Engineer: How does an antibody grip a protein rich in lysine and glutamate, when burying a charge costs it its surrounding water? The target is UPF0292 protein AF_0905 from Archaeoglobus fulgidus.

Target sequence: MEDYKPFFEAIDELKEKSENGWVVVVEGKKDVRSLRAIGVSGEIVVFTGYASTADTLKDRKVIILTDSDAKGMEIEKGLVEALKTYGKIPDVEIKRKIFSNVRKEISKVEEISAFYEKISGIEL

Starting antibody Fv: VH: EVQLVQSGAEVKKPGSSVKVSCKASGGTFSDYAISWVRQAPGQGLEWMGRIIPIFGDANYAQKFQGRVTITADESTSTAYMELSSLRSEDTAVYYCAREGYYHSSGYYFDYWGQGTLVTVSS VL: NFMLTQPHSVSESPGKTVTISCTRSSGSIADNYVKWYQQRPGSAPTTVIYEDNQRPSGVPDRFSGSIDSSSNSASLTISGLKTEDEADYYCQSYDSSTYHWVFGGGTKLTVL

Here is the predicted structure of the unmutated complex.
Amino acid sequence: MEDYKPFFEAIDELKEKSENGWVVVVEGKKDVRSLRAIGVSGEIVVFTGYASTADTLKDRKVIILTDSDAKGMEIEKGLVEALKTYGKIPDVEIKRKIFSNVRKEISKVEEISAFYEKISGIEL
Amino acid sequence: EVQLVQSGAEVKKPGSSVKVSCKASGGTFSDYAISWVRQAPGQGLEWMGRIIPIFGDANYAQKFQGRVTITADESTSTAYMELSSLRSEDTAVYYCAREGYYHSSGYYFDYWGQGTLVTVSS
Amino acid sequence: NFMLTQPHSVSESPGKTVTISCTRSSGSIADNYVKWYQQRPGSAPTTVIYEDNQRPSGVPDRFSGSIDSSSNSASLTISGLKTEDEADYYCQSYDSSTYHWVFGGGTKLTVL
Repeated sequence: MEDYKPFFEAIDELKEKSENGWVVVVEGKKDVRSLRAIGVSGEIVVFTGYASTADTLKDRKVIILTDSDAKGMEIEKGLVEALKTYGKIPDVEIKRKIFSNVRKEISKVEEISAFYEKISGIEL
Repeated sequence: EVQLVQSGAEVKKPGSSVKVSCKASGGTFSDYAISWVRQAPGQGLEWMGRIIPIFGDANYAQKFQGRVTITADESTSTAYMELSSLRSEDTAVYYCAREGYYHSSGYYFDYWGQGTLVTVSS
Repeated sequence: NFMLTQPHSVSESPGKTVTISCTRSSGSIADNYVKWYQQRPGSAPTTVIYEDNQRPSGVPDRFSGSIDSSSNSASLTISGLKTEDEADYYCQSYDSSTYHWVFGGGTKLTVL
């Protein structure tokens, strides 16, 4: 059995922070649907631009959950810099934890729900 | 409406430099990357590099590394591309383009400047 | 560090269908989204397909995009050809290894 325990623990951490007022930033609507399907219940914000997204989030606790590919890392880097001007440090580690053990299978946030269902046997 | 307006055509001598401006209006300048693309007469599109204005770092195609400098001025909503050590093969139309972000789906150059012809001749 | 190869030209009659290919030289075409641009003479390019198969608002549904992993290529298909479709077409993708945008060489579409 492949050890997907770290993946599930990262998803649980994501869900817990979301329930406790952390806002999750994603790249698009398909990502929102994927996260809702696995039980992320708090506020999810779609990236609309570096300055505009950061201004919306300047008073919030933020998790950046962009795709685990070069473009997603670029958005993450830019949004981290934009939030820094407000003295905010977003959580970027949950994304690393989610993808680090499954990078061979998925790299996009929109893929998480189908993958979760596949490896857990839970129909979403 | 989003517009990208570039500076006018230029005639340059070999060995000199050119700096092309790209003024953005109708949007939030610091939300997007600005890319520079050139097209020599009768040739295809060639990506030169880009800048994300909010953090100021530019990324350059390897072919242009060392000769191109891309900058942005947030206060005027203007990006700049400077190409040095000009040669005759640098004769081209130079475009700026905004890297658009679409809800749920991705990135592409959603708005282009009108193009700036740079002619390098002796 | 990869190239995108397109045919130099294609032609077809009004009302017919044409397909323009875009073949990636190394790595998988599926690794990064493919975009397609239309450029008429004397004008800046405009986008007709993004994210492999999506159309921006205002682009007719006779433009479609697809990916074929077995041939490592993307395709732009234009059905019901109109004379106004005569233009140069470019594919584009992201090179994740260099963090650079890569354009295909371009295809001149002639509608006869």

Analyst: Every structure and binding outcome here comes from computation, and none is measured. Numbering runs sequentially along each chain. The starting antibody has no reliable predicted placement on the target. Each variant is compared with the parent sequence, the best design so far.

Engineer: Is heavy-chain Y32L/Y101M/S104L/Y107I beneficial for engaging the target?

Analyst: No, it is predicted to be inconsequential. Three tyrosines and a serine across CDR-H1 and CDR-H3 become nonpolar, nonaromatic residues, but no dependable pose emerges. The parent sequence stays.

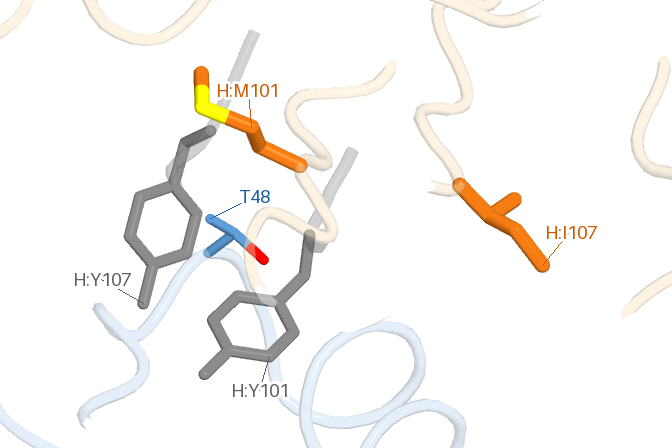
Heavy-chain Y101M/Y107I near target Thr48, with the old binder overlaid on the new pose, old side chains gray, new ones orange and target residues blue. These views use one predicted model apiece and draw its polar contacts as dashes; the text goes by what most predictions agree on, which may be fewer bonds.

Engineer: Is heavy-chain I52F/Y101V favourable or unfavourable?

Analyst: Neither; predicted binding is equally poor. CDR-H2 gains an aromatic ring and CDR-H3 loses one, with placement still unresolved. Neither mutation is kept.

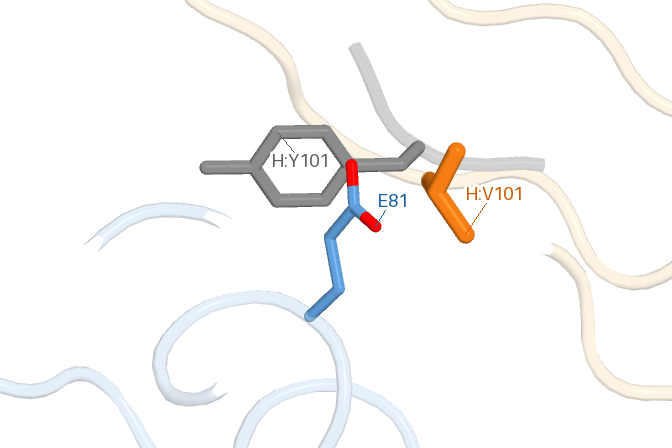
Heavy-chain Y101V near target Glu81, with the old binder overlaid on the new pose.

Engineer: Does binding survive heavy-chain G100S/H103R/S104G/S105T intact?

Analyst: Yes, and the prediction improves, making this the parent sequence. CDR-H3 gains a positive charge and has a glycine relocated, which may change how it bends. The pose remains too uncertain for contacts to explain the gain.

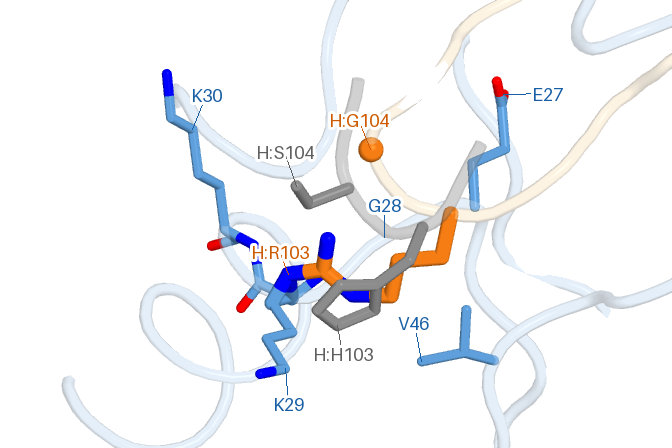
Heavy-chain H103R/S104G with target Glu27, Gly28, Lys29, Lys30 and Val46.

Engineer: How does heavy-chain R103D/G104S/T105R alter the interaction?

Analyst: The modelled interaction is diminished, so the variant is dropped. It reverses one CDR-H3 charge, removes the flexible glycine and adds an arginine next door. Any of these could matter, and there is no trustworthy pose to consult.

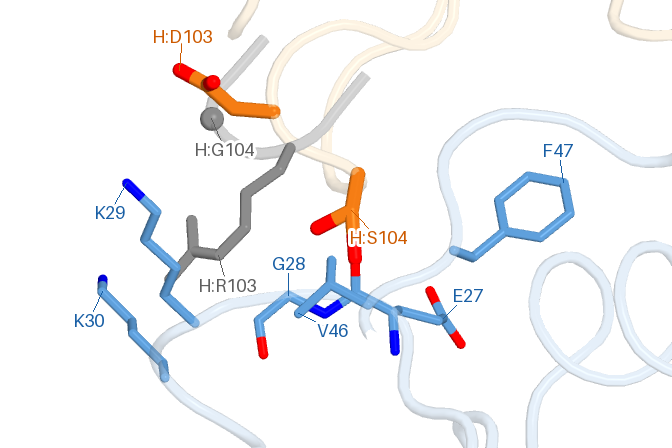
Heavy-chain R103D/G104S with target Glu27 through Lys30, Val46 and Phe47.

Engineer: How does heavy-chain D31T alter recognition?

Analyst: Predicted recognition worsens, so the aspartate stays. Placement is still uncertain, but this lone mutation suggests that its charge or shape suits CDR-H1 better than neutral, branched threonine.

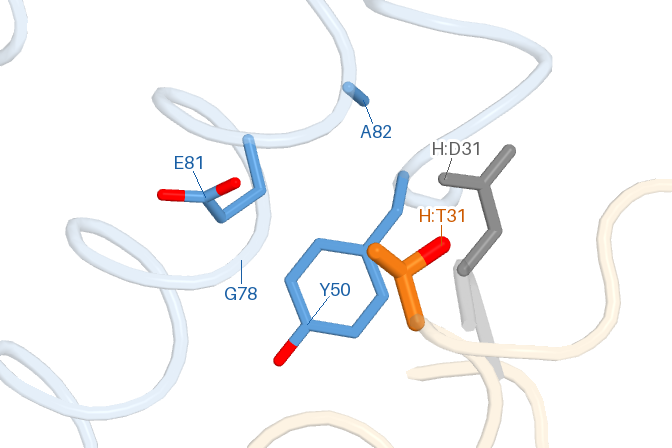
Heavy-chain D31T with target Tyr50, Gly78, Glu81 and Ala82, the old binder overlaid on the new pose.

Engineer: Which direction does binding move with heavy-chain G104P/T105S?

Analyst: Downward in the prediction, and the parent sequence stands. Proline may forbid a CDR-H3 shape that glycine allows, although the neighbouring threonine also loses its methyl group and neither pose is reliable.

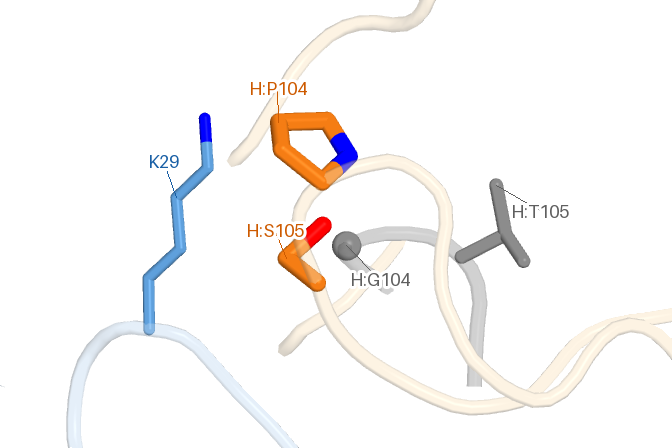
Heavy-chain G104P/T105S near target Lys29.

Engineer: Can heavy-chain F55Y/D57E/T105R be regarded as beneficial?

Analyst: Yes, the predicted benefit is large, and all three mutations carry forward. A well-defined pose appears, with heavy-chain Tyr55 in CDR-H2 lying against target Lys77 and Glu81. A ring with a polar tip plausibly suits those long, charged side chains. Heavy-chain Glu57 and Arg105 make no consistent contact, but the credit cannot be assigned to tyrosine alone.

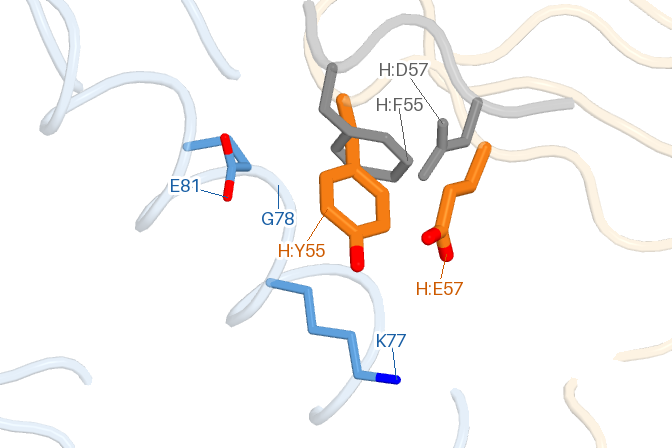
Heavy-chain F55Y/D57E with target Lys77, Gly78 and Glu81.

Engineer: Is heavy-chain N59Y favourable or unfavourable?

Analyst: Strongly unfavourable in the prediction, so it is discarded. This CDR-H2 asparagine grazes target Glu74, whereas tyrosine finds no steady partner and the pose shifts. Heavy-chain Asp31 loses its backbone hydrogen bond with target Tyr50, and heavy-chain Arg50 stops resting on target Glu74 and nears the like-charged Lys71. These costs may outweigh a new salt bridge from heavy-chain Glu57 to target Lys77.

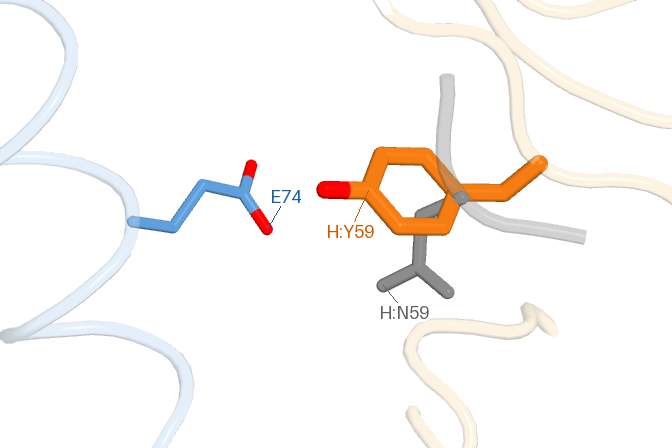
Heavy-chain N59Y near target Glu74.

Engineer: Does binding survive heavy-chain S100G/Y107W intact?

Analyst: No, it is predicted to weaken greatly, and the parent sequence stays. In CDR-H3, position 100 has no steady contact either way. Tyrosine at 107 only brushes target Ile75, while tryptophan presses against target Phe47, Lys71 and Ile75. However, light-chain Ser96 loses a backbone hydrogen bond to target Ala70, light-chain Tyr99 leaves target Lys71, and heavy-chain Arg50 approaches that lysine. The extra packing apparently fails to compensate.

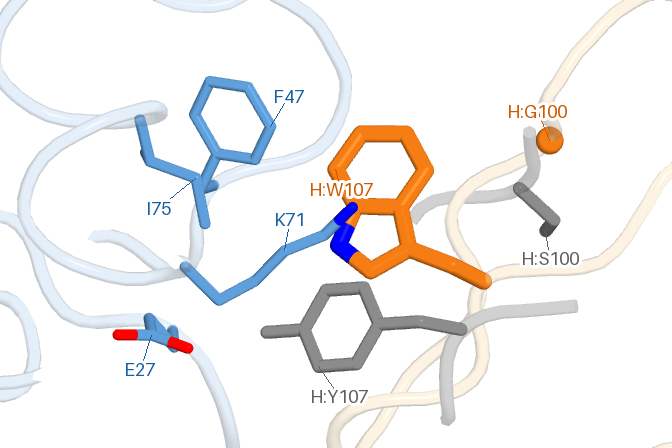
Heavy-chain S100G/Y107W with target Glu27, Phe47, Lys71 and Ile75.

Engineer: How does heavy-chain A33H with light-chain N32D alter the interaction?

Analyst: The computed interaction is enhanced, and both join the parent sequence. Where alanine has no steady partner, heavy-chain His33 in CDR-H1 rests against target Tyr50 and hydrogen-bonds to it. In CDR-L1, light-chain Asp32 trades asparagine's faint touch on target Lys108 for a salt bridge with target Lys71. Heavy-chain Glu57 also pairs with target Lys77, though backbone hydrogen bonds to target Tyr50 and Ala70 disappear. Either mutation could drive the gain.

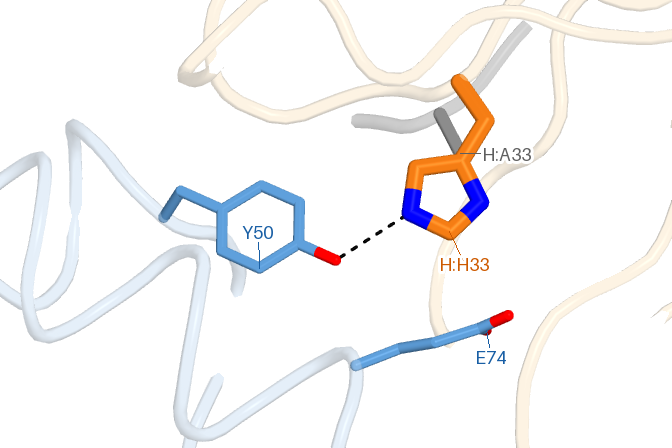
Heavy-chain A33H with target Tyr50 and Glu74.

Engineer: How does heavy-chain R103S alter recognition?

Analyst: Predicted recognition is essentially unchanged, so arginine remains. It leans on target Val46 but sits near the positive Lys29, while serine merely skims those two and target Glu27 and Gly28. Lost packing and relieved repulsion may cancel.

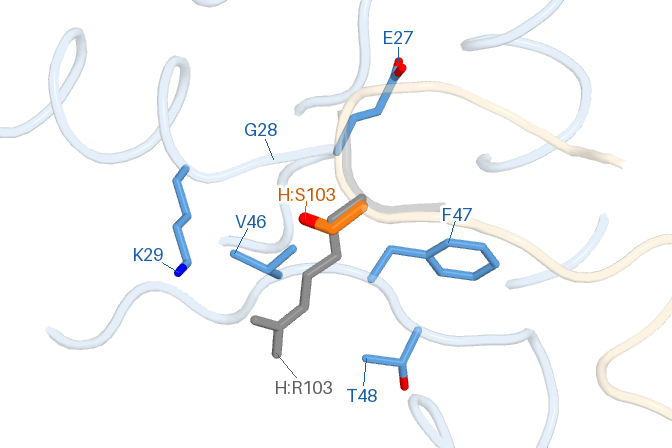
Heavy-chain R103S with target Glu27 through Lys29 and Val46 through Thr48.

Engineer: Which direction does binding move with heavy-chain Y107W alone?

Analyst: Slightly upward in the prediction, and it is kept. In the current parent sequence, the tyrosine contacts and hydrogen-bonds to target Tyr50. Tryptophan gives up that bond but spans target Phe47 and Tyr50, an aromatic patch that probably suits its broader ring. The earlier setback may therefore reflect heavy-chain S100G or the different surrounding sequence.

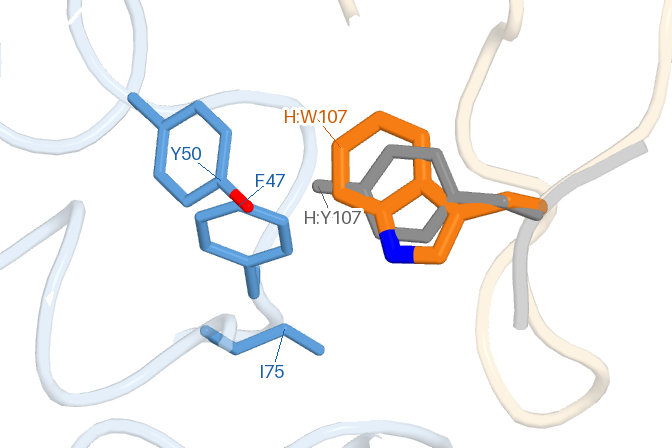
Heavy-chain Y107W with target Phe47, Tyr50 and Ile75.

Engineer: Can heavy-chain I52M/G104Y be regarded as beneficial?

Analyst: No, it is predicted to be highly detrimental and is dropped. Heavy-chain Ile52 touches target Tyr50 and Glu74, but methionine retains only Glu74. Heavy-chain Gly104 shares a backbone hydrogen bond with target Glu27, which tyrosine exchanges for packing and a hydrogen bond with target Lys29. Either loss may be costly, despite new salt bridges from heavy-chain Arg105 to target Asp31 and Asp67.

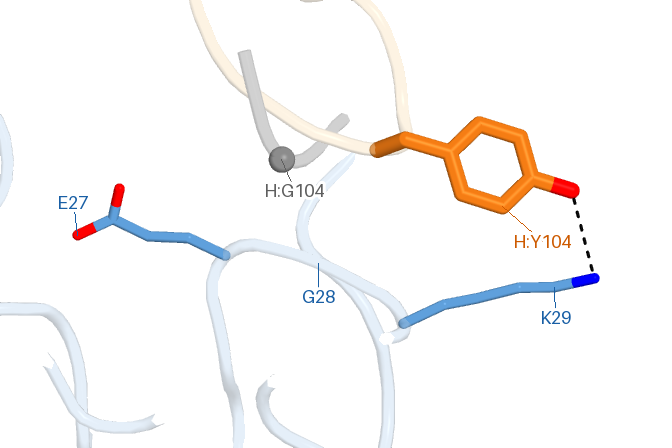
Heavy-chain G104Y with target Glu27, Gly28 and Lys29.

Engineer: Is heavy-chain N59Y/G106D with light-chain T98L favourable or unfavourable?

Analyst: Neither; the prediction looks neutral, and the parent sequence stays. Heavy-chain Asp106 turns glycine's glancing contact with target Lys71 into a salt bridge. Heavy-chain Tyr59 grazes target Glu74, which the asparagine no longer reliably reaches, and light-chain position 98 in CDR-L3 stays unengaged. Target Glu27 gains a salt bridge with heavy-chain Arg105 but loses its bond to heavy-chain Gly104, and heavy-chain Tyr55 leaves target Glu81. Gains and losses seem to balance, and the earlier N59Y penalty appears to depend on context.

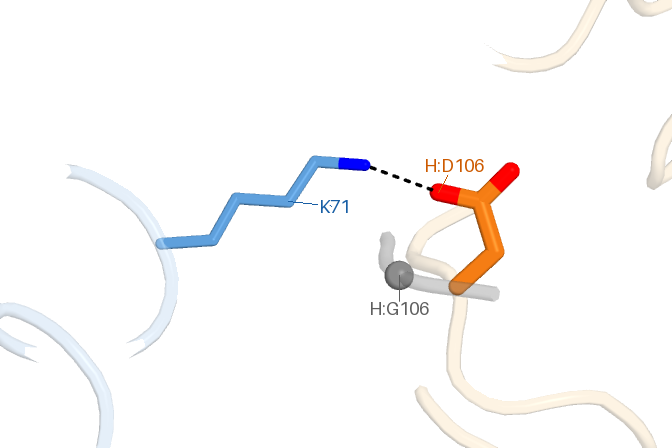
Heavy-chain G106D near target Lys71.

Engineer: Which design is best overall?

Analyst: The one carrying heavy-chain A33H/F55Y/D57E/G100S/H103R/S104G/S105R/Y107W and light-chain N32D. Its predicted binding far exceeds that of the start, and its interface is confidently modelled.

Its sequence: VH: EVQLVQSGAEVKKPGSSVKVSCKASGGTFSDYHISWVRQAPGQGLEWMGRIIPIYGEANYAQKFQGRVTITADESTSTAYMELSSLRSEDTAVYYCARESYYRGRGWYFDYWGQGTLVTVSS VL: NFMLTQPHSVSESPGKTVTISCTRSSGSIADDYVKWYQQRPGSAPTTVIYEDNQRPSGVPDRFSGSIDSSSNSASLTISGLKTEDEADYYCQSYDSSTYHWVFGGGTKLTVL

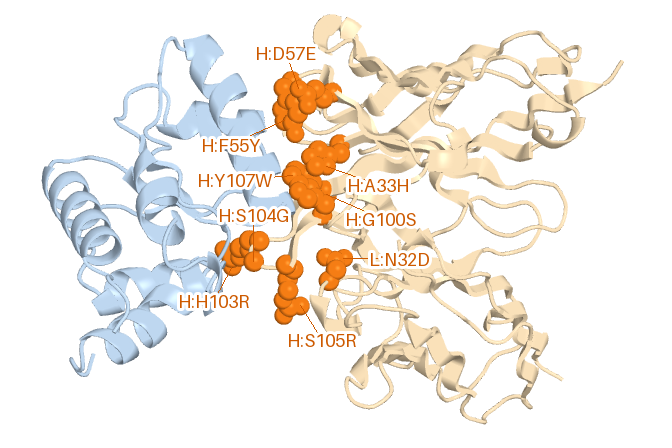
The final complex, with the target pale blue, the binder pale orange and side chains that differ from the start as orange spheres.

Engineer: What does this target want from a binder?

Analyst: The predictions favour covering target Phe47, Tyr50 and Ile75 with rings and branched nonpolar side chains, here heavy-chain His33, Ile52, Ile54, Tyr101 and Trp107. Around that patch they favour complementary charges: light-chain Asp32 for target Lys71, heavy-chain Arg50 for target Glu74 and heavy-chain Glu57 for target Lys77. Heavy-chain Tyr55 and light-chain Tyr94 and Tyr99 line the same charged helix.

They also favour keeping heavy-chain Asp31, which hydrogen-bonds to the target backbone from Tyr50 to Ser52, and probably heavy-chain Ser100 and Gly104, although neither is varied alone. They argue against bulk or rigidity at heavy-chain position 104, pushing heavy-chain Arg50 toward target Lys71, and adding a local contact without checking what the rest of the interface loses.